The site on this bacterial thioredoxin family protein posed a problem of mixed chemistry. Acidic and basic side chains lay around a helix end and its adjoining loop, with little hydrophobic surface among them. An antibody Fv had to accommodate both charges and find hydrogen-bond partners for the polar groups it covered.

Target sequence: MEITIFGTGCAKCETLARNAGQAAAELGIDYTLIKVSDMQEIVSRGVMMTPAMAVDGKIMVMGRVPTVDGICDLIRKATAK

Starting Fv: VH: QVQLVQSGGGVVQPGRSLKLSCLASGYNFDQYAMNWVKQRPGRGLEWIGRIVVESGTTHYNQDFKDRFTISRDKSKNTLYLQMNSLRPEDTAVYYCARFRNESLADWGQGTLVTVSS VL: DIQMTQSPSTLSASVGDRVTITCKASENVEHYVSWYQQKPGKAPKLLIYGADDLKTGVPSRFSGSGSGTDFTLTISSLQPDDFATYYCGQSYSKPYTFGQGTKVEVK

In silico complex, binder last:
Amino acid sequence: MEITIFGTGCAKCETLARNAGQAAAELGIDYTLIKVSDMQEIVSRGVMMTPAMAVDGKIMVMGRVPTVDGICDLIRKATAK
Amino acid sequence: QVQLVQSGGGVVQPGRSLKLSCLASGYNFDQYAMNWVKQRPGRGLEWIGRIVVESGTTHYNQDFKDRFTISRDKSKNTLYLQMNSLRPEDTAVYYCARFRNESLADWGQGTLVTVSS
Amino acid sequence: DIQMTQSPSTLSASVGDRVTITCKASENVEHYVSWYQQKPGKAPKLLIYGADDLKTGVPSRFSGSGSGTDFTLTISSLQPDDFATYYCGQSYSKPYTFGQGTKVEVK
Repeated sequence: MEITIFGTGCAKCETLARNAGQAAAELGIDYTLIKVSDMQEIVSRGVMMTPAMAVDGKIMVMGRVPTVDGICDLIRKATAK
Repeated sequence: QVQLVQSGGGVVQPGRSLKLSCLASGYNFDQYAMNWVKQRPGRGLEWIGRIVVESGTTHYNQDFKDRFTISRDKSKNTLYLQMNSLRPEDTAVYYCARFRNESLADWGQGTLVTVSS
Repeated sequence: DIQMTQSPSTLSASVGDRVTITCKASENVEHYVSWYQQKPGKAPKLLIYGADDLKTGVPSRFSGSGSGTDFTLTISSLQPDDFATYYCGQSYSKPYTFGQGTKVEVK
């Protein structure tokens, strides 16, 4: 599973990355974390607000930092059968 | 290869305490949740709780929350179960298990705890 | 709490038989069901996760199916190594819960 964090390295971006890692651990899903901080790339990926998170290329949240439980729900939705 | 090696069991009297250990190897201990599971002789499986190793966040089955505490030592790759005020119904085999792909994917060999006067 | 109810509790079978064990959840658990095998004196062993995903190293005669509340473990051609007790378990919500077990024994 690939988790992408979009943002410029602000405090909210670091919290989102930490919460995403903890959520993946709670579900036991192996993952690679990718941080995208280049604004041109952020906009080209369709990210309208930072911080944002994508799971396997699918943007799951923009402009907010969900709880660990909320990210578990987002990961489950993104990886649903 | 993932290994979970358990220790710390034994025979104890009611009202006493016991601390079980589970030593993990063959994977990055910090990236998963670890669980404890109880099995009474001739009975099924009962989930006690878990700890997310990196954060230390725990969740418990309410049946165990008052007397059992899950902890870990990241530097020793070791999971613990502290069992207090032991009762005869706590007599069981206790398993540690790694949570992976939303399942209990890897199990320790089990530790027998016998609570008898 | 989500109850998991297995059927049958005991099953007598011969080598070569097709074996089917069912598990019913009291609430929708989507596909978050796993199947475990346990032999006397041994720890449980994961066979199937996510209702139908075979754990690496588990023989292909094992398969799982179902979603929502009704789940099935199938052994297509029972082998001598498959006489054991089988448990379903759900990881949809905490507390995680298990079925009561199905003992598969020699007919």

All structures and outcomes here were computed from models of the interface, and none was measured. Residues are numbered sequentially along each chain, without an antibody numbering scheme.

## Candidate 1

The first changes were light-chain D53I+Y92F. D53 had formed a salt bridge with the target's K81, and the backbone of Y92 had hydrogen-bonded to the target's R76.

Predicted binding was weaker, so the starting design stayed. The Fv settled in a different pose, with I53 making no lasting contact and F92 only grazing the target's T67. Losing a charged partner for K81 was a plausible cause, though the two changes were not separated.

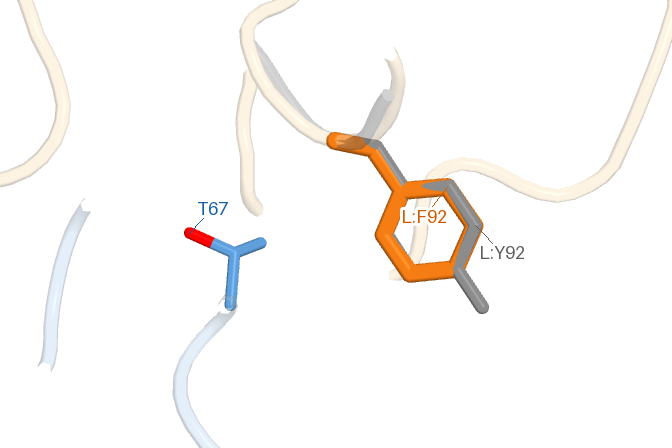
Light-chain Y92F near the target's T67, with the old binder laid onto the new pose, the old side chain gray, the new one orange and target residues blue. In every panel, a dashed line is a polar contact in that particular model; only those that persist from model to model count as bonds in the text.

## Candidate 2

Light-chain E30R reversed the charge of a CDR-L1 residue that had no stable contact with the target.

This candidate was predicted to bind more tightly and became the best design so far. R30 only brushed the target's R76 and A80, which hardly explained the gain.

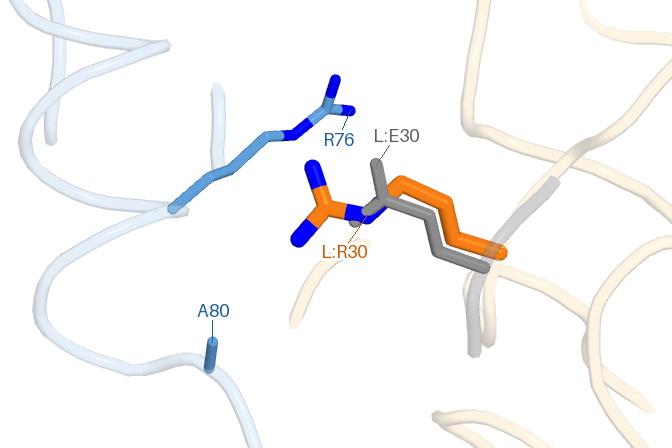
Light-chain E30R with the target's R76 and A80.

## Candidate 3

Next came light-chain R30K+S93R. R30 had lightly touched the target's R76 and A80, while S93 in CDR-L3 had no regular partner.

Predicted binding was essentially unchanged, and candidate 2 was kept. Neither new side chain engaged the target. Since lysine appeared to serve as well as arginine, the earlier gain may have come from removing glutamate or adding positive charge, with no particular contact required.

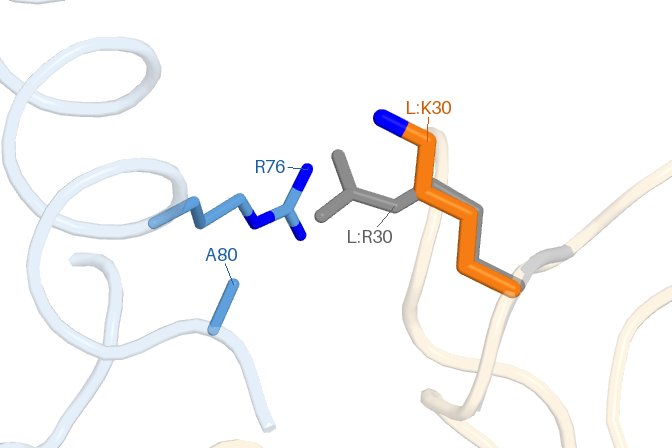
Light-chain R30K with the target's R76 and A80.

## Candidate 4

Heavy-chain Y32G + light-chain Y32F altered a tyrosine in each CDR1. The heavy-chain one had hydrogen-bonded to the target's D30, and the light-chain one had rested against the target's R76.

The pair weakened predicted binding and was dropped. Light-chain F32 still lay against R76, but heavy-chain G32 merely skimmed the target's A25, and heavy-chain V52 lost contact with the target's E26. The losses pointed toward the glycine, which removed a whole ring and probably loosened the loop.

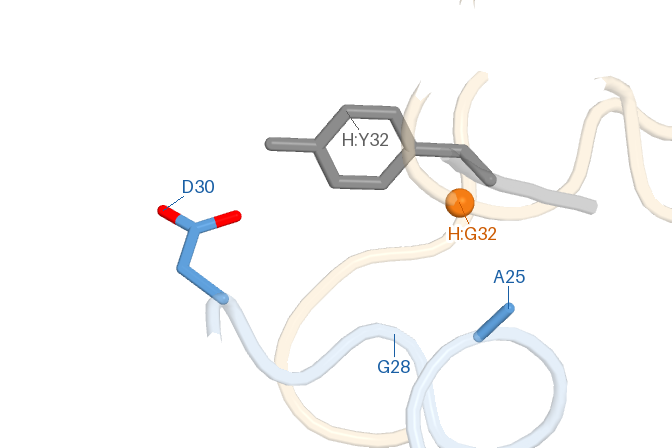
Heavy-chain Y32G with the target's A25, G28 and D30.

## Candidate 5

This candidate combined heavy-chain Q31R+R100H with light-chain K94R. Q31 had just reached the target's A25, R100 in CDR-H3 had formed a salt bridge with the target's D30, and K94 had no persistent contact.

Predicted binding was stronger, and all three changes were carried forward. Heavy-chain R31 lay against the target's Y31 and hydrogen-bonded to its backbone, H100 hydrogen-bonded to D30, and light-chain R94 grazed the target's E26. Arginine's reach may have extended the interface to the target's strand while histidine kept D30 paired, but no change could be credited alone.

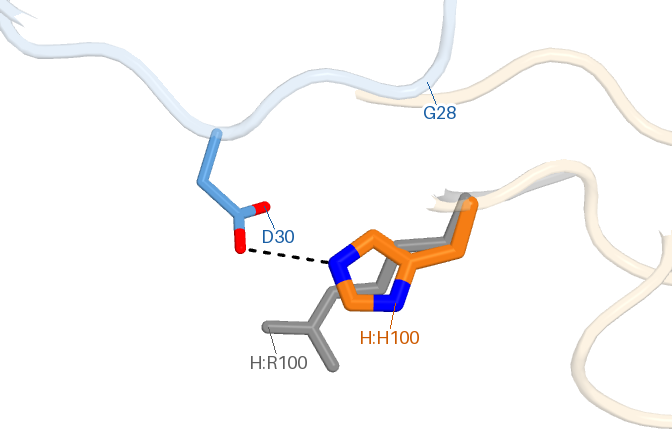
Heavy-chain R100H with the target's G28 and D30.

## Candidate 6

The changes were heavy-chain H100N + light-chain H31Y+D52N. H100 had hydrogen-bonded to the target's D30. H31 had sat against the target's K81, with which D52 had formed a salt bridge.

The result was predicted to bind more weakly, leaving candidate 5 in place. Light-chain Y31 preserved the contact with K81, but N52 offered it only a neutral hydrogen bond. Heavy-chain N100 made just glancing contact with the target's G28 and D30. Poorer pairing of either charged target residue could have accounted for the loss.

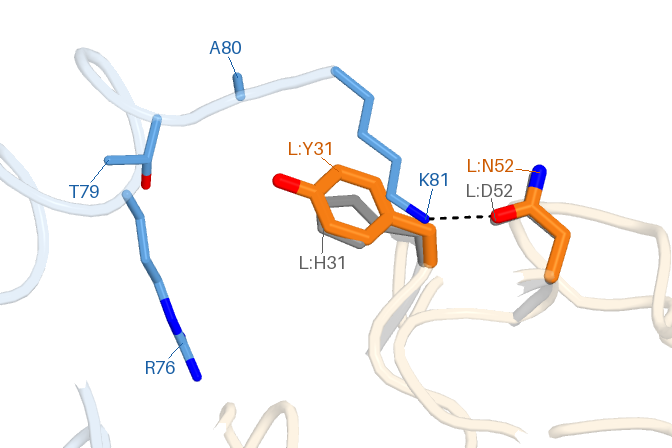
Light-chain H31Y+D52N with the target's R76, T79, A80 and K81.

## Candidate 7

In heavy-chain A33H + light-chain Y32D, the alanine had been in faint contact with the target's A25, and the tyrosine had lain against the target's R76.

Predicted binding was far weaker, and the changes were discarded. The complex could not be modelled with confidence, so no new contacts could be read. Histidine may have crowded the target's helix, or aspartate, despite its complementary charge, may have been a poor substitute for a ring beside R76.

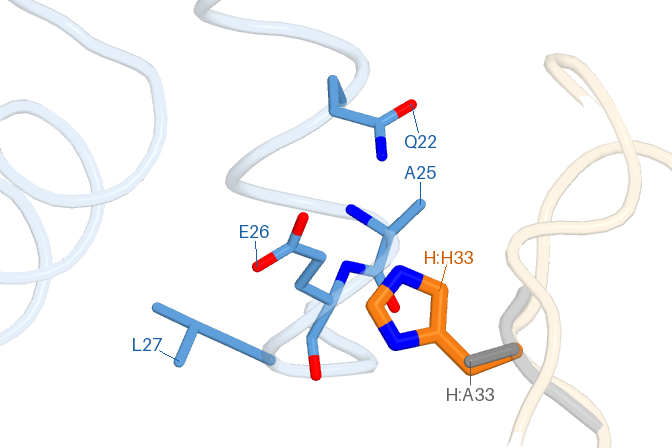
Heavy-chain A33H, laid onto the earlier design's pose, with the target's Q22, A25, E26 and L27.

## Candidate 8

Heavy-chain A33Y + light-chain S91G again replaced the alanine near the target's A25, along with a serine whose backbone had hydrogen-bonded to the target's R76.

This Fv was predicted to bind much more weakly and was set aside. No reliable pose emerged. A second large loss with a ring at position 33 suggested limited room there, although added flexibility from the glycine could also have contributed.

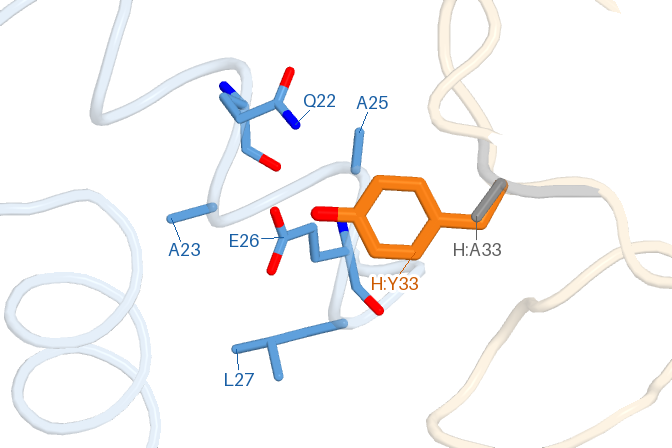
Heavy-chain A33Y, laid onto the earlier design's pose, with the target's Q22, A23, A25, E26 and L27.

## Candidate 9

Heavy-chain R50S was paired with light-chain Y32W. R50 in CDR-H2 had held the target's E26 through a salt bridge, close packing and a hydrogen bond to its backbone. Y32 had flanked the target's R76.

Predicted binding weakened, so candidate 5 remained the best design so far. Light-chain W32 still met R76, and light-chain R94 gained a salt bridge with E26, but heavy-chain S50 no longer engaged the target. Serine was probably too short to cover E26, though the bulkier tryptophan may have carried its own cost.

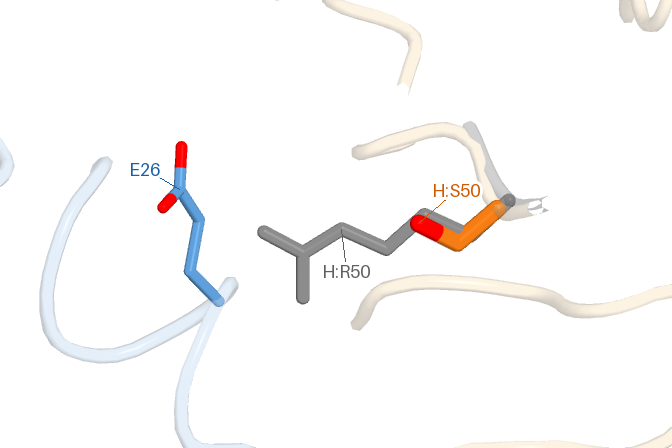
Heavy-chain R50S with the target's E26.

## Candidate 10

Heavy-chain Y32F+F99M changed the tyrosine that had hydrogen-bonded to the target's D30 and a CDR-H3 phenylalanine that had covered the target's E26 and L27.

There was little difference in predicted binding, and neither change was kept. Both new residues contacted the target's G28. Heavy-chain A33 gained a backbone-to-backbone hydrogen bond with the target's A25, while heavy-chain R50 lost its bond to the E26 backbone. Gains and losses may have balanced, and the tyrosine hydroxyl seemed dispensable in this setting.

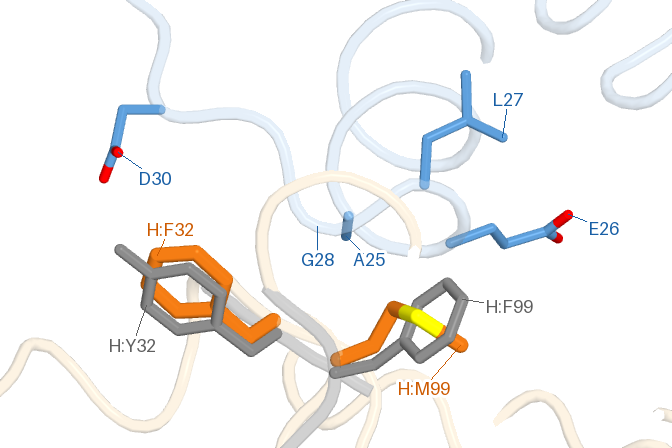
Heavy-chain Y32F+F99M with the target's A25, E26, L27, G28 and D30.

## Candidate 11

Heavy-chain F99I, on its own, replaced the ring lying over the target's E26 and L27.

Predicted binding stayed about level, and candidate 5 was retained. I99 nestled against the target's L27 and G28, and heavy-chain Y32 also met G28. Again the bond from heavy-chain A33 to A25 appeared as that from R50 to the E26 backbone vanished. Light-chain R94 gained a salt bridge with the target's D69. Position 99 apparently did not need an aromatic side chain.

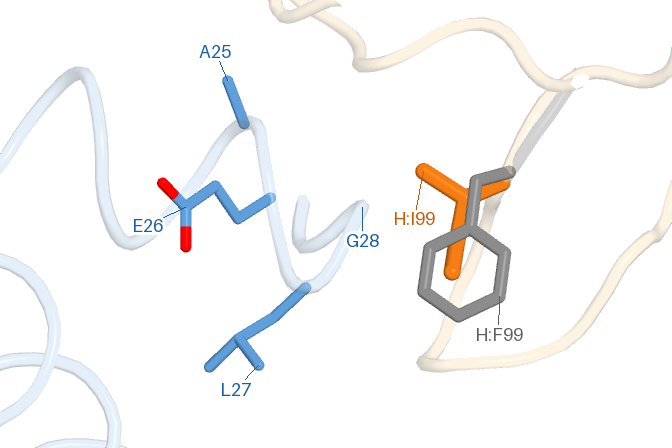
Heavy-chain F99I with the target's A25, E26, L27 and G28.

## Candidate 12

Light-chain Y32I put a branched aliphatic side chain in place of the ring against the target's R76.

Predicted binding became far weaker, and the change was not kept. The Fv adopted another pose, with I32 against the target's T67. This single change isolated the position's importance. Tyrosine, phenylalanine and tryptophan had all maintained the R76 contact, suggesting that the arginine favored a flat aromatic face, as in cation–π pairing.

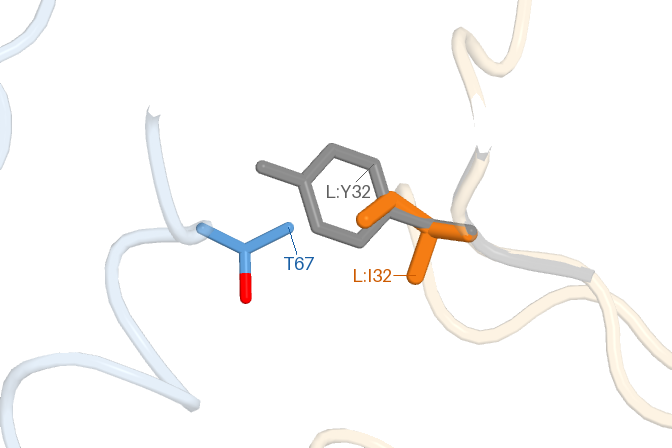
Light-chain Y32I near the target's T67, with the old binder laid onto the new pose.

## Candidate 13

Heavy-chain R50H+F99M replaced the arginine salt-bridged to the target's E26 and the phenylalanine lying over E26 and L27.

The combination was predicted to bind more tightly and became the best design so far. H50 rested on E26 without a salt bridge, and M99 contacted L27. Heavy-chain A33 gained the backbone bond with the target's A25 and contact with E26, while heavy-chain Y32 met the target's G28. The slimmer methionine and shorter histidine may have let the helix sit closer, with histidine still covering E26 as serine had not. F99M had brought no gain alongside Y32F, but R50H was never tested alone.

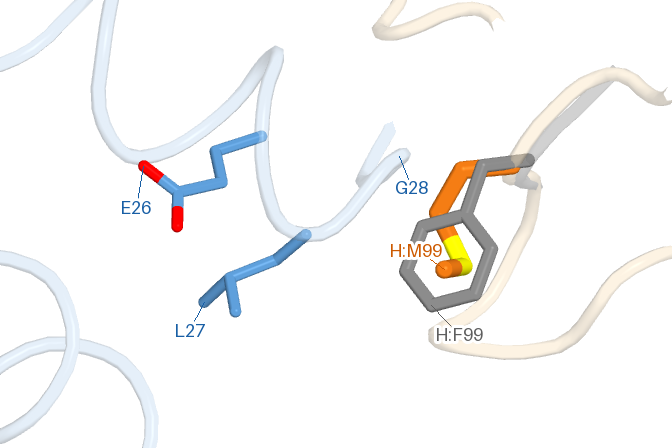
Heavy-chain F99M with the target's E26, L27 and G28.

## Candidate 14

In heavy-chain A33S + light-chain H31R, the alanine had bonded to the target's A25 through its backbone and touched E26. The histidine had lain against the target's K81.

Predicted binding held roughly steady, so candidate 13 stayed. S33 kept alanine's contacts and added a hydrogen bond to the E26 backbone. Light-chain R31 still touched K81 but brought like charges together, and light-chain G50 lost its backbone bond to that lysine. A benefit from the small serine may have been offset by repulsion.

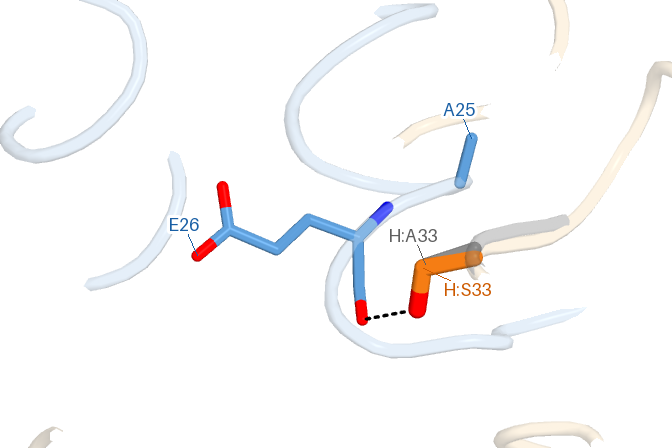
Heavy-chain A33S with the target's A25 and E26.

## Candidate 15

Heavy-chain E102N altered a CDR-H3 glutamate that had contacted the target's L27 and R76, bonding backbone to backbone with the leucine and forming a salt bridge with the arginine.

Predicted binding was weaker, and the glutamate was retained. N102 kept the backbone bond but made only a hydrogen bond to R76 and no longer fitted closely against either residue. Both the charge and the length of glutamate probably mattered.

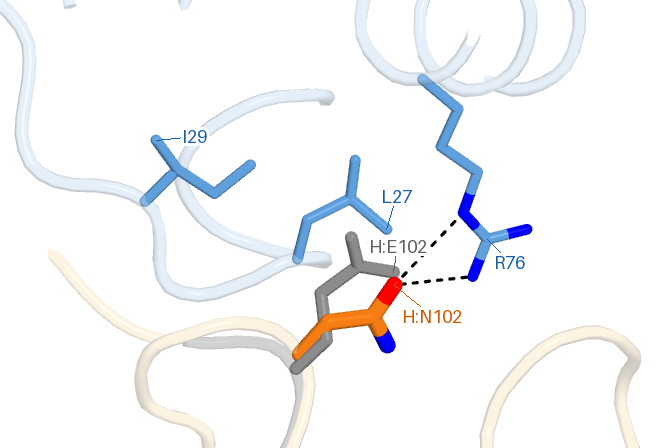
Heavy-chain E102N with the target's L27, I29 and R76.

## What the predictions favored

Candidate 13 was the best overall, carrying heavy-chain Q31R+R50H+F99M+R100H and light-chain E30R+K94R. Its interface was modelled with confidence, and its predicted binding was far stronger than that of the starting design.

Final Fv: VH: QVQLVQSGGGVVQPGRSLKLSCLASGYNFDRYAMNWVKQRPGRGLEWIGHIVVESGTTHYNQDFKDRFTISRDKSKNTLYLQMNSLRPEDTAVYYCARMHNESLADWGQGTLVTVSS VL: DIQMTQSPSTLSASVGDRVTITCKASENVRHYVSWYQQKPGKAPKLLIYGADDLKTGVPSRFSGSGSGTDFTLTISSLQPDDFATYYCGQSYSRPYTFGQGTKVEVK

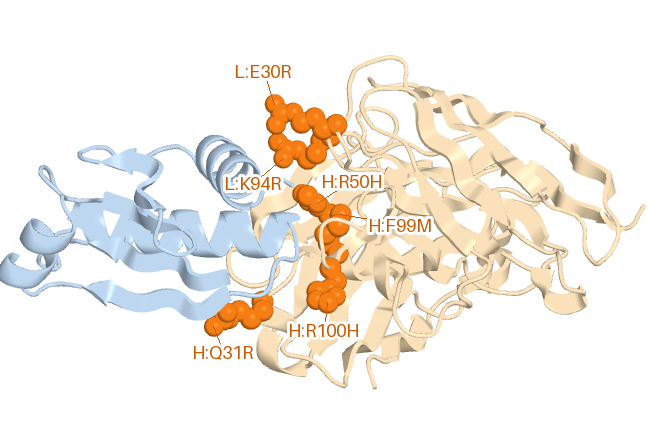
The whole final complex, with the target pale blue, the binder pale orange and side chains that differ from the start as orange spheres.

The clearest preferences concerned the target's R76. The predictions favored an aromatic ring at light-chain 32 and glutamate at heavy-chain 102, supported by backbone bonds from light-chain 91 and 92. Less directly, they favored aspartates at light-chain 52 and 53 for the target's K81, and a basic residue over glutamate at light-chain 30.

From the target's A25 to D30, the favored arrangement was a close fit with backbone hydrogen bonds from heavy-chain 33, 101 and 102. On the heavy chain, it used a ring at 32, a small residue at 33, histidine at 50 covering E26, a hydrophobic residue at 99 against L27, and histidine at 100 for D30. Heavy-chain R31 reached the target's Y31, and light-chain R94 paired with the target's E26 and D69.

The predictions argued most directly against losing the ring or the acid beside R76. Evidence from combined changes also cautioned against bulk at heavy-chain 33, very small residues at heavy-chain 32 or 50, and removing the negative charges around K81.